The target, a DUF6129 domain-containing protein from Rhodocyclales: MIEAALLAKVMGQVSSRPQIADDELVRHLRATFPGVHFSVCSDDDMPPKLPAAAGNDYCRLYYVDSGDHCLKLTTDAAAATGLVVALCDQDEP

The starting design, a 65-residue minibinder: SENERWLVIIDPEDNGFFIAPMSDARGYKEGPTVRIFGFRLIVLAIAKSKEEAKKLLKEFIKKFQ

Computed backbone of the complex, before any changes:
Amino acid sequence: MIEAALLAKVMGQVSSRPQIADDELVRHLRATFPGVHFSVCSDDDMPPKLPAAAGNDYCRLYYVDSGDHCLKLTTDAAAATGLVVALCDQDEP
Amino acid sequence: SENERWLVIIDPEDNGFFIAPMSDARGYKEGPTVRIFGFRLIVLAIAKSKEEAKKLLKEFIKKFQ
């Protein structure tokens, strides 16, 4: 179960740390929100037709269900055990 | 799909053991590491089926306890 309020908090953590490396962001999120299975990737790596659970200019969030030892994406917040934080590229001018 | 190979994987950040279908590992070249939905994972085995992957997973969990 991942609550809607958690999605907003995660997006806030992402947007407030623009210089953090992906591996450090994962560790930070896992420490800040214990019990949630986080990953970080580019939004370009996500299936194009999968609806995001939430998003802003900096990232889109996708639910993960890893509770039955099978790592998979889901759209069901009640089944979700984690989040993919898919970063939106901000190309430099 | 129905005869698809499956990966037996570990997330080294939290020592979580999982399986996943090969189709979720886009661009994977059968090396020791893989990325699936942004997770950076270590490949413990490549199984010929989901059922074999589950069996191997249980064996690895016992071995690492």

The site spans a target strand (H37 to C41), a loop (S66 to L73) and nearby helical residues such as R30. Binder F17, F18 and I19 lie along the loop, while binder F37 and F39 meet the strand. All structures here, and every judgment of whether binding rises, falls or holds, are computed rather than measured. Each edit is to the binder, and the starting design is the first running best.

## Variant 1: F39K

Is predicted binding impaired by F39K? Yes, severely. Binder F39 rests against target H37, F38, S39, V64 and L71, and with lysine no reliable complex emerges. This partly nonpolar patch probably suits a ring better than a charge.

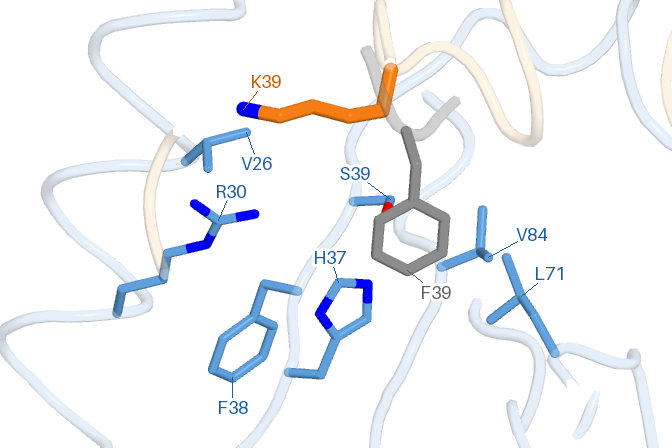
F39K near target H37, F38 and L71, with the old side chain gray, the new one orange and target residues blue. Throughout, dashed lines are the polar contacts of just the one model drawn; the discussion ignores those that don't recur across predictions.

## Variant 2: I19N

Is the I19N variant predicted to be a poorer binder than the running best? Yes, far poorer. This strand position keeps its backbone hydrogen bonds to target H69 and L71, but both it and binder W6 stop packing against target C70. New contacts elsewhere do not compensate, suggesting that nonpolar cover for C70 matters.

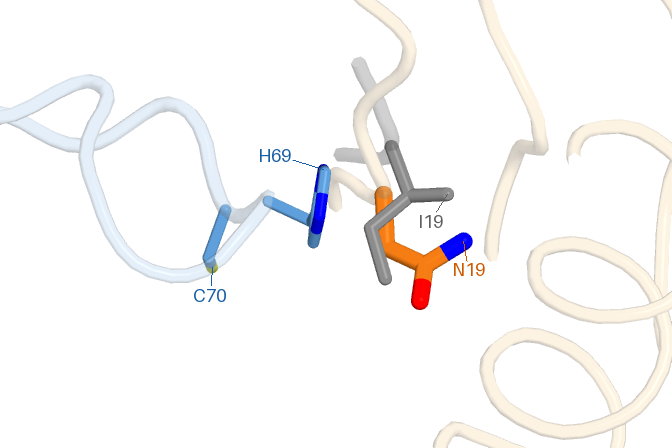
I19N beside target H69 and C70.

## Variant 3: E13L, F18Q, F37L, L41F

Are these edits a help, a hindrance or neither for predicted binding? A hindrance. Binder Q18 hydrogen-bonds to the target L71 backbone but gives up the ring's packing against H37, S66 and L71. Binder I19 also loses target C70 and one backbone bond, while L13, L37 and F41 all make contact. Losing the ring at 18 may contribute, though no edit is isolated.

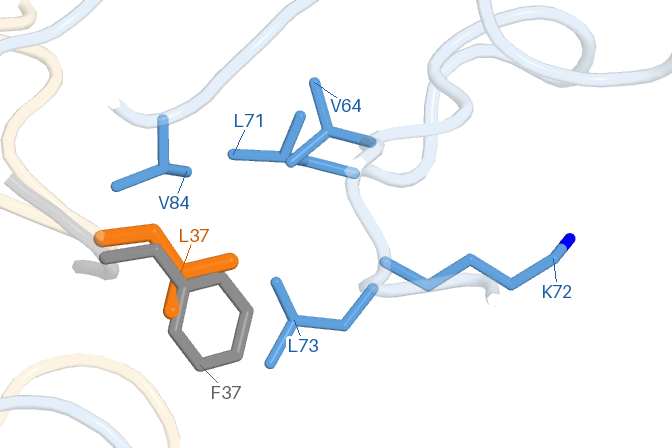
F37L near target L71, K72 and L73.

## Variant 4: F17H, R35L, F37L, R40N

Is modelled binding impaired by this set? Yes, greatly, and the binder finds no convincing placement. Previously, binder F17, R35 and F37 hydrogen-bond to target H69, V40 and S39, respectively, and binder R40 pairs with target D23. The four effects cannot be separated.

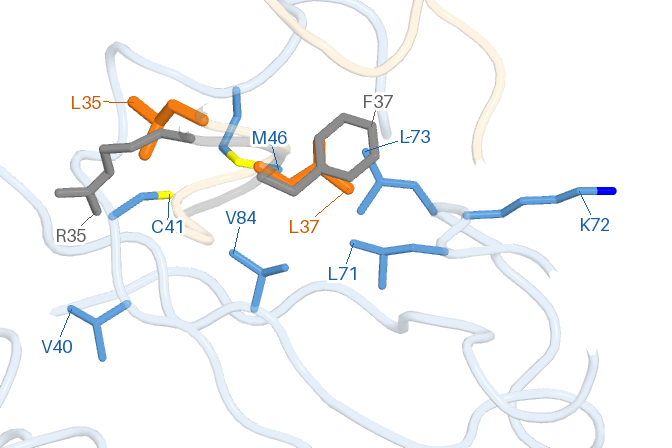
F37L and R35L near target V40, C41 and L73.

## Variant 5: E13A, F18L, R40K, L41F

Is this variant a poorer binder than the running best? No, it is predicted to be equivalent, and it is not kept. Binder A13 leaves target R30, and K40 loses the salt bridge to target D23. Binder L18 still covers target S66, H69 and L71, and F41 takes over L71 from binder F39. Retained nonpolar packing may explain the tolerance.

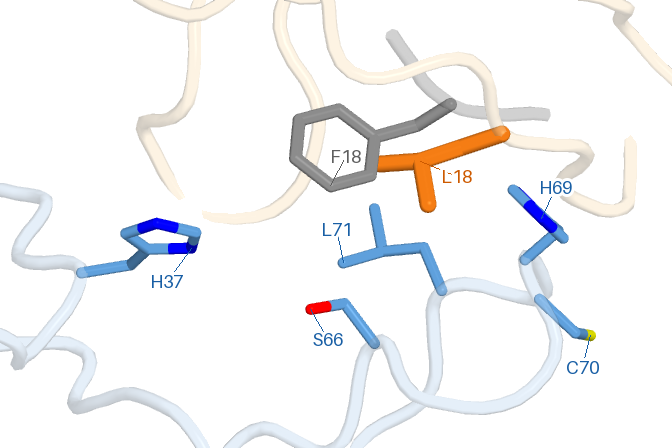
F18L near target S66, H69 and L71.

## Variant 6: R26Q

Does R26Q help or hinder predicted binding? Neither, really, so arginine stays. This loop residue only grazes target D45, so glutamine probably has little to lose.

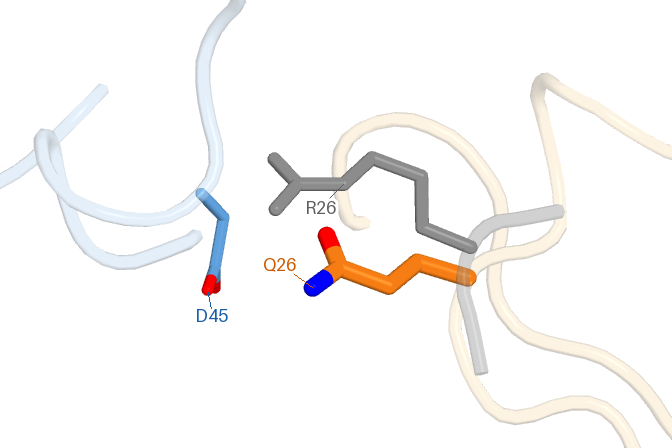
R26Q near target D45.

## Variant 7: D14R, F18I, F37R, R40H

Do these edits impair computed binding? Yes, heavily, leaving no dependable pose. The binder loses the rings lying against target H69 and L73, along with the arginine paired with target D23. A charge beside nonpolar L73 is one possible cause among several.

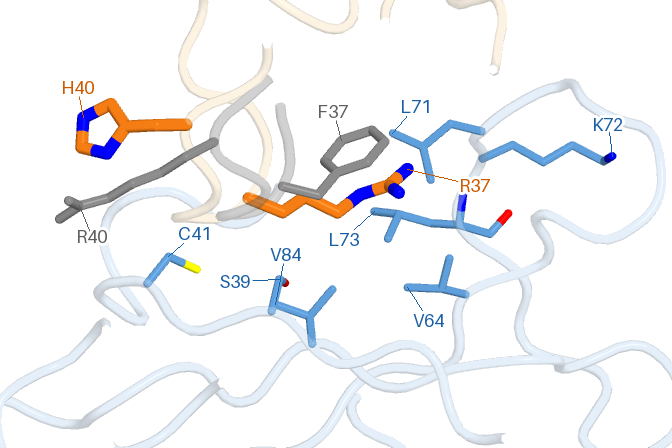
F37R and R40H, laid onto the earlier pose, near target S39, K72 and L73.

## Variant 8: F17Q

Is the F17Q variant expected to bind more poorly? No, about equally, and it is not adopted. This strand residue bonds to target H69 through its backbone, which glutamine also does.

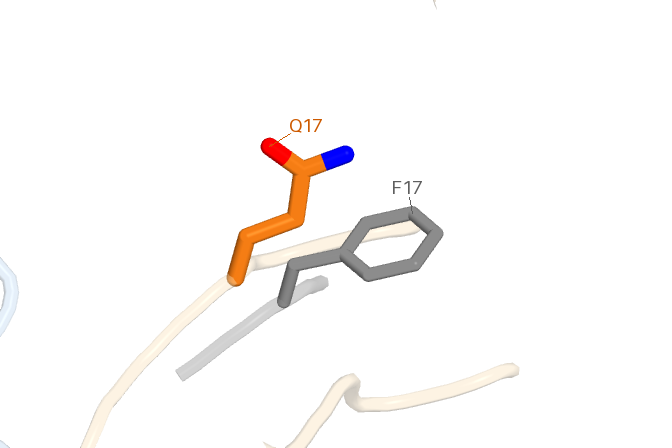
F17Q, with no target residue close enough to draw.

## Variant 9: F18Y

What is the verdict on F18Y for predicted binding? A help, and it becomes the running best. Tyrosine keeps the ring against target H37, S66, H69 and L71, while binder F37 gains target P47. A hydroxyl may suit these partly polar surroundings, but no new hydrogen bond appears to explain the gain.

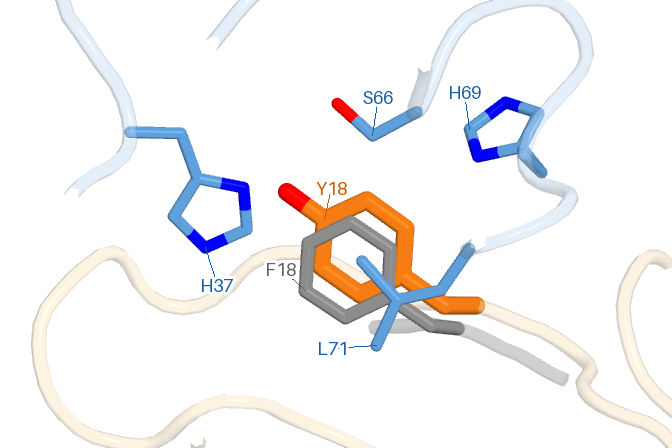
F18Y among target H37, S66, H69 and L71.

## Variant 10: D11Q, Y18W, A20Y, F39E

Is predicted binding impaired here? Yes, sharply, with no credible complex. Binder D11 loses the charge that pairs with target R30, larger rings arrive near target L71, and an acid replaces binder F39. That last edit echoes F39K, although crowding could also contribute.

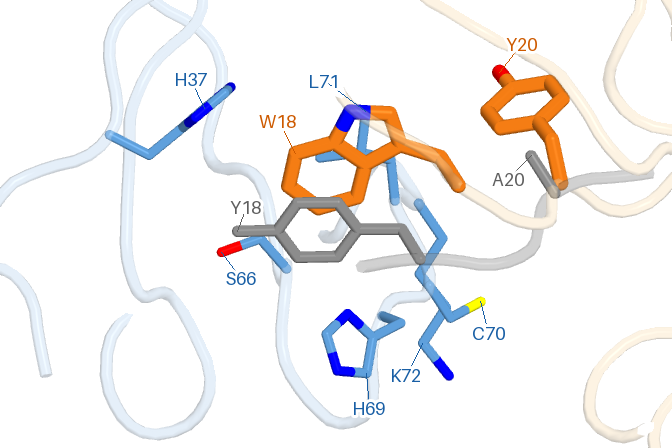
Y18W and A20Y near target H37, H69 and L71.

## Variant 11: I9M, D11E, R35Q, F37M

Is this variant a poorer binder in the model? Yes, much poorer, and its placement is uncertain. Binder I9 only brushes the target, but D11 engages target R30 and H37, R35 bonds to target V40, and F37 covers target M46, P47 and L73. Disturbing several contacts together may be too much.

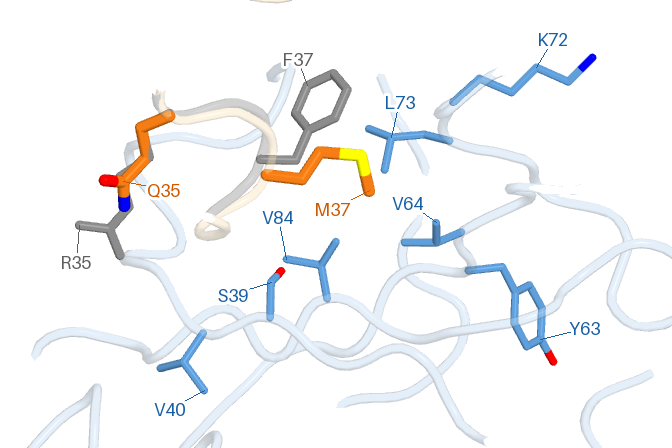
F37M and R35Q, overlaid on the earlier pose, near target S39, V40 and L73.

## Variant 12: Y18Q, R26N, F37W, G38H

Do these edits help predicted binding, hinder it or neither? They hinder it greatly, and no clear pose remains. Glutamine removes the ring lying against target H37 and H69, while tryptophan and histidine enlarge the binder loop beside target S39. Lost packing and crowding are both plausible.

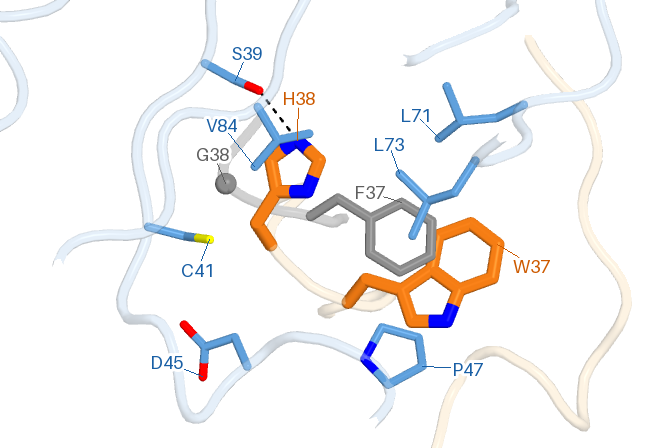
F37W and G38H near target S39, C41 and P47.

## Variant 13: E2M, D14L, S23K, K54Y

Is modelled binding impaired by this combination? Not at all; it is enhanced, and all four edits carry forward. Binder L14 settles against target H37, which aspartate hardly reaches, and Y54 on the binder helix gains a hydrogen bond to the target D68 backbone. Binder M2 and K23 make no lasting contact, so L14 and Y54 are the likelier contributors, though neither is tested alone.

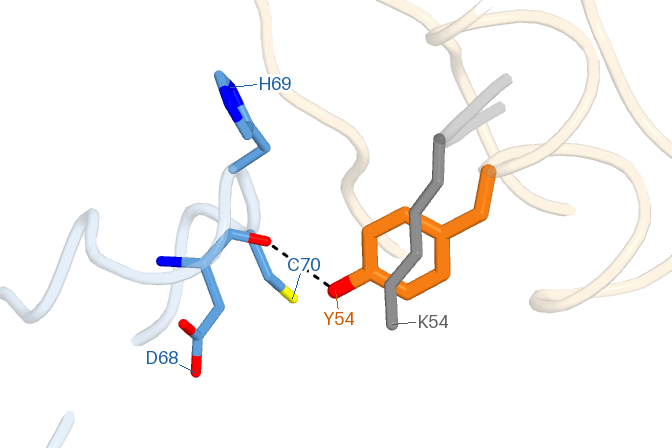
K54Y near target D68, H69 and C70.

## Variant 14: E13Q, R35L, F37M, F39R

Is this variant predicted to bind more poorly than the running best? Yes, far more poorly, without a trustworthy pose. The edits remove side chains that bond to target R30 and V40, plus both rings beside target S39. A charge at binder position 39 is again a suspect.

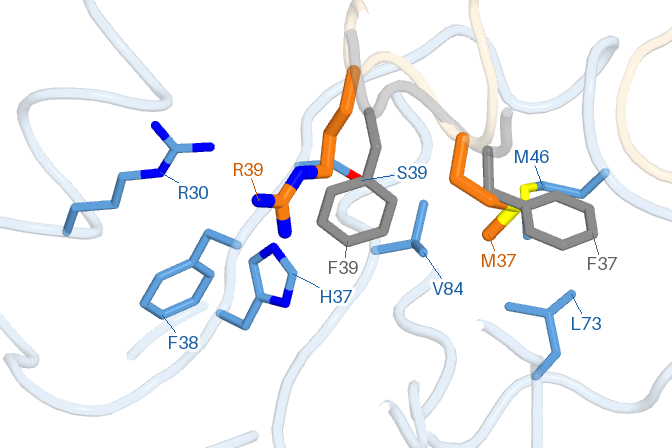
F37M and F39R, placed on the earlier pose, near target H37, S39 and L73.

## Variant 15: D11E, Y18K, L41I, L57Y

Is this set a help or a hindrance to computed binding? A major hindrance, with no settled complex. Binder Y18 and L57 both touch target H69 beforehand, so a charge at one and added bulk at the other may spoil the fit around that loop.

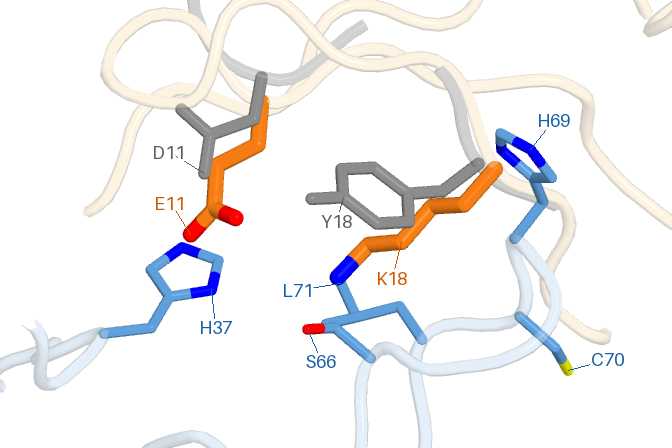
Y18K and D11E, laid onto the earlier pose, near target H37, S66 and H69.

## Variant 16: I9V, N15G, Y28L, R40I

Is predicted binding impaired by these edits? No, it is enhanced, and this becomes the running best. None of the new residues steadily touches the target, and the salt bridge to target D23 disappears. Elsewhere, binder E13 gains a salt bridge to target R27, L14 shifts from target H37 to R30, and I36 reaches target L71. The benefit seems indirect and belongs to the set as a whole.

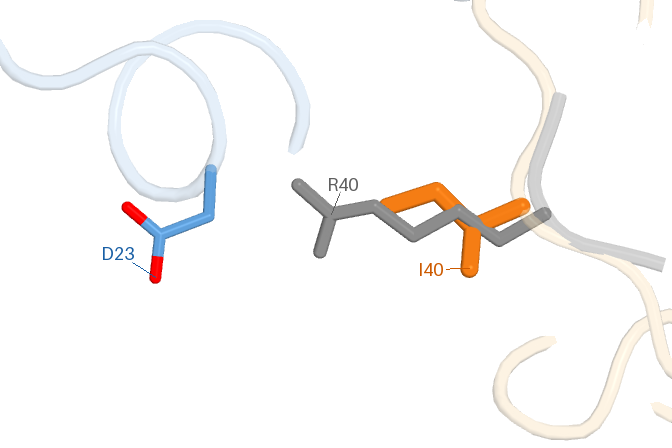
R40I near target D23.

## Variant 17: L14M, Y18F, F39Y, I61H

Is this variant expected to be a poorer binder? Yes, poorer. Binder Y39 keeps its packing and adds a hydrogen bond to the target H37 backbone, and M14 also reaches that histidine. However, binder F37 loses target M46 and P47, Y54 loses target H69, and F18 no longer covers target L71. Undoing F18Y may account for part of the decline.

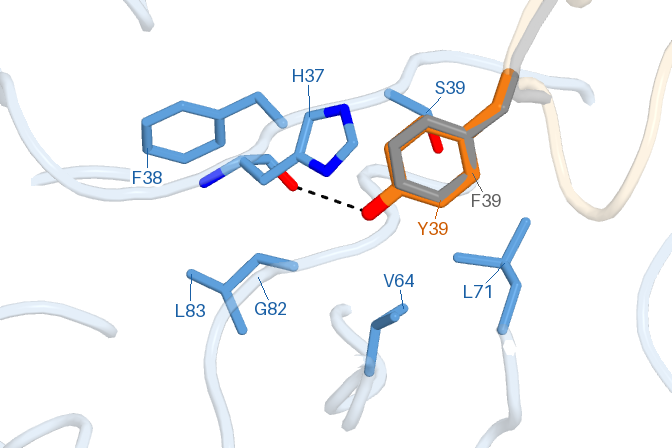
F39Y near target H37, F38, S39 and V64.

## What the target wants

The overall best is variant 16, predicted to bind far better than the start: SMNERWLVVIDPELGGFYIAPMKDARGLKEGPTVRIFGFILIVLAIAKSKEEAYKLLKEFIKKFQ

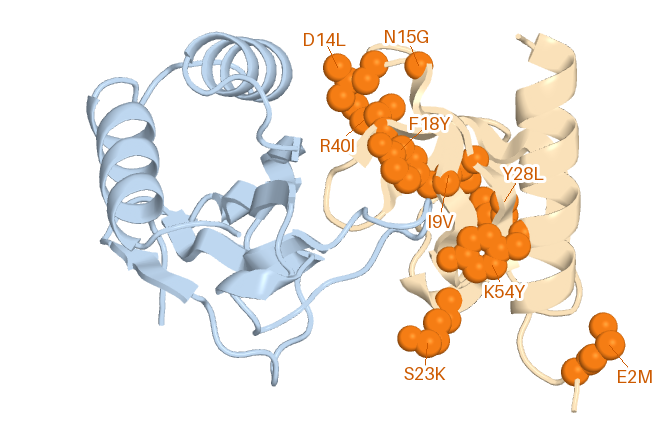
The final complex, with the target pale blue, the binder pale orange and side chains that differ from the start as orange spheres.

The predictions favor a binder strand whose backbone bonds to target H69 and L71, with tyrosine at 18 and nonpolar isoleucine at 19 covering target C70. They also favor phenylalanine at binder 39, against the target strand. Single edits support these three choices.

Combined edits give weaker support to binder F37 against target M46, P47 and L73, Y54 beside target D68 and H69, and E13 and L14 near target R30. Binder positions 17 and 26 tolerate glutamine, and the salt bridge from position 40 appears dispensable.

The predictions argue against a charge at binder 39 or asparagine at 19. Replacing F37, or putting glutamine or lysine at 18, also looks risky: every such variant fares worse, although each carries other edits too.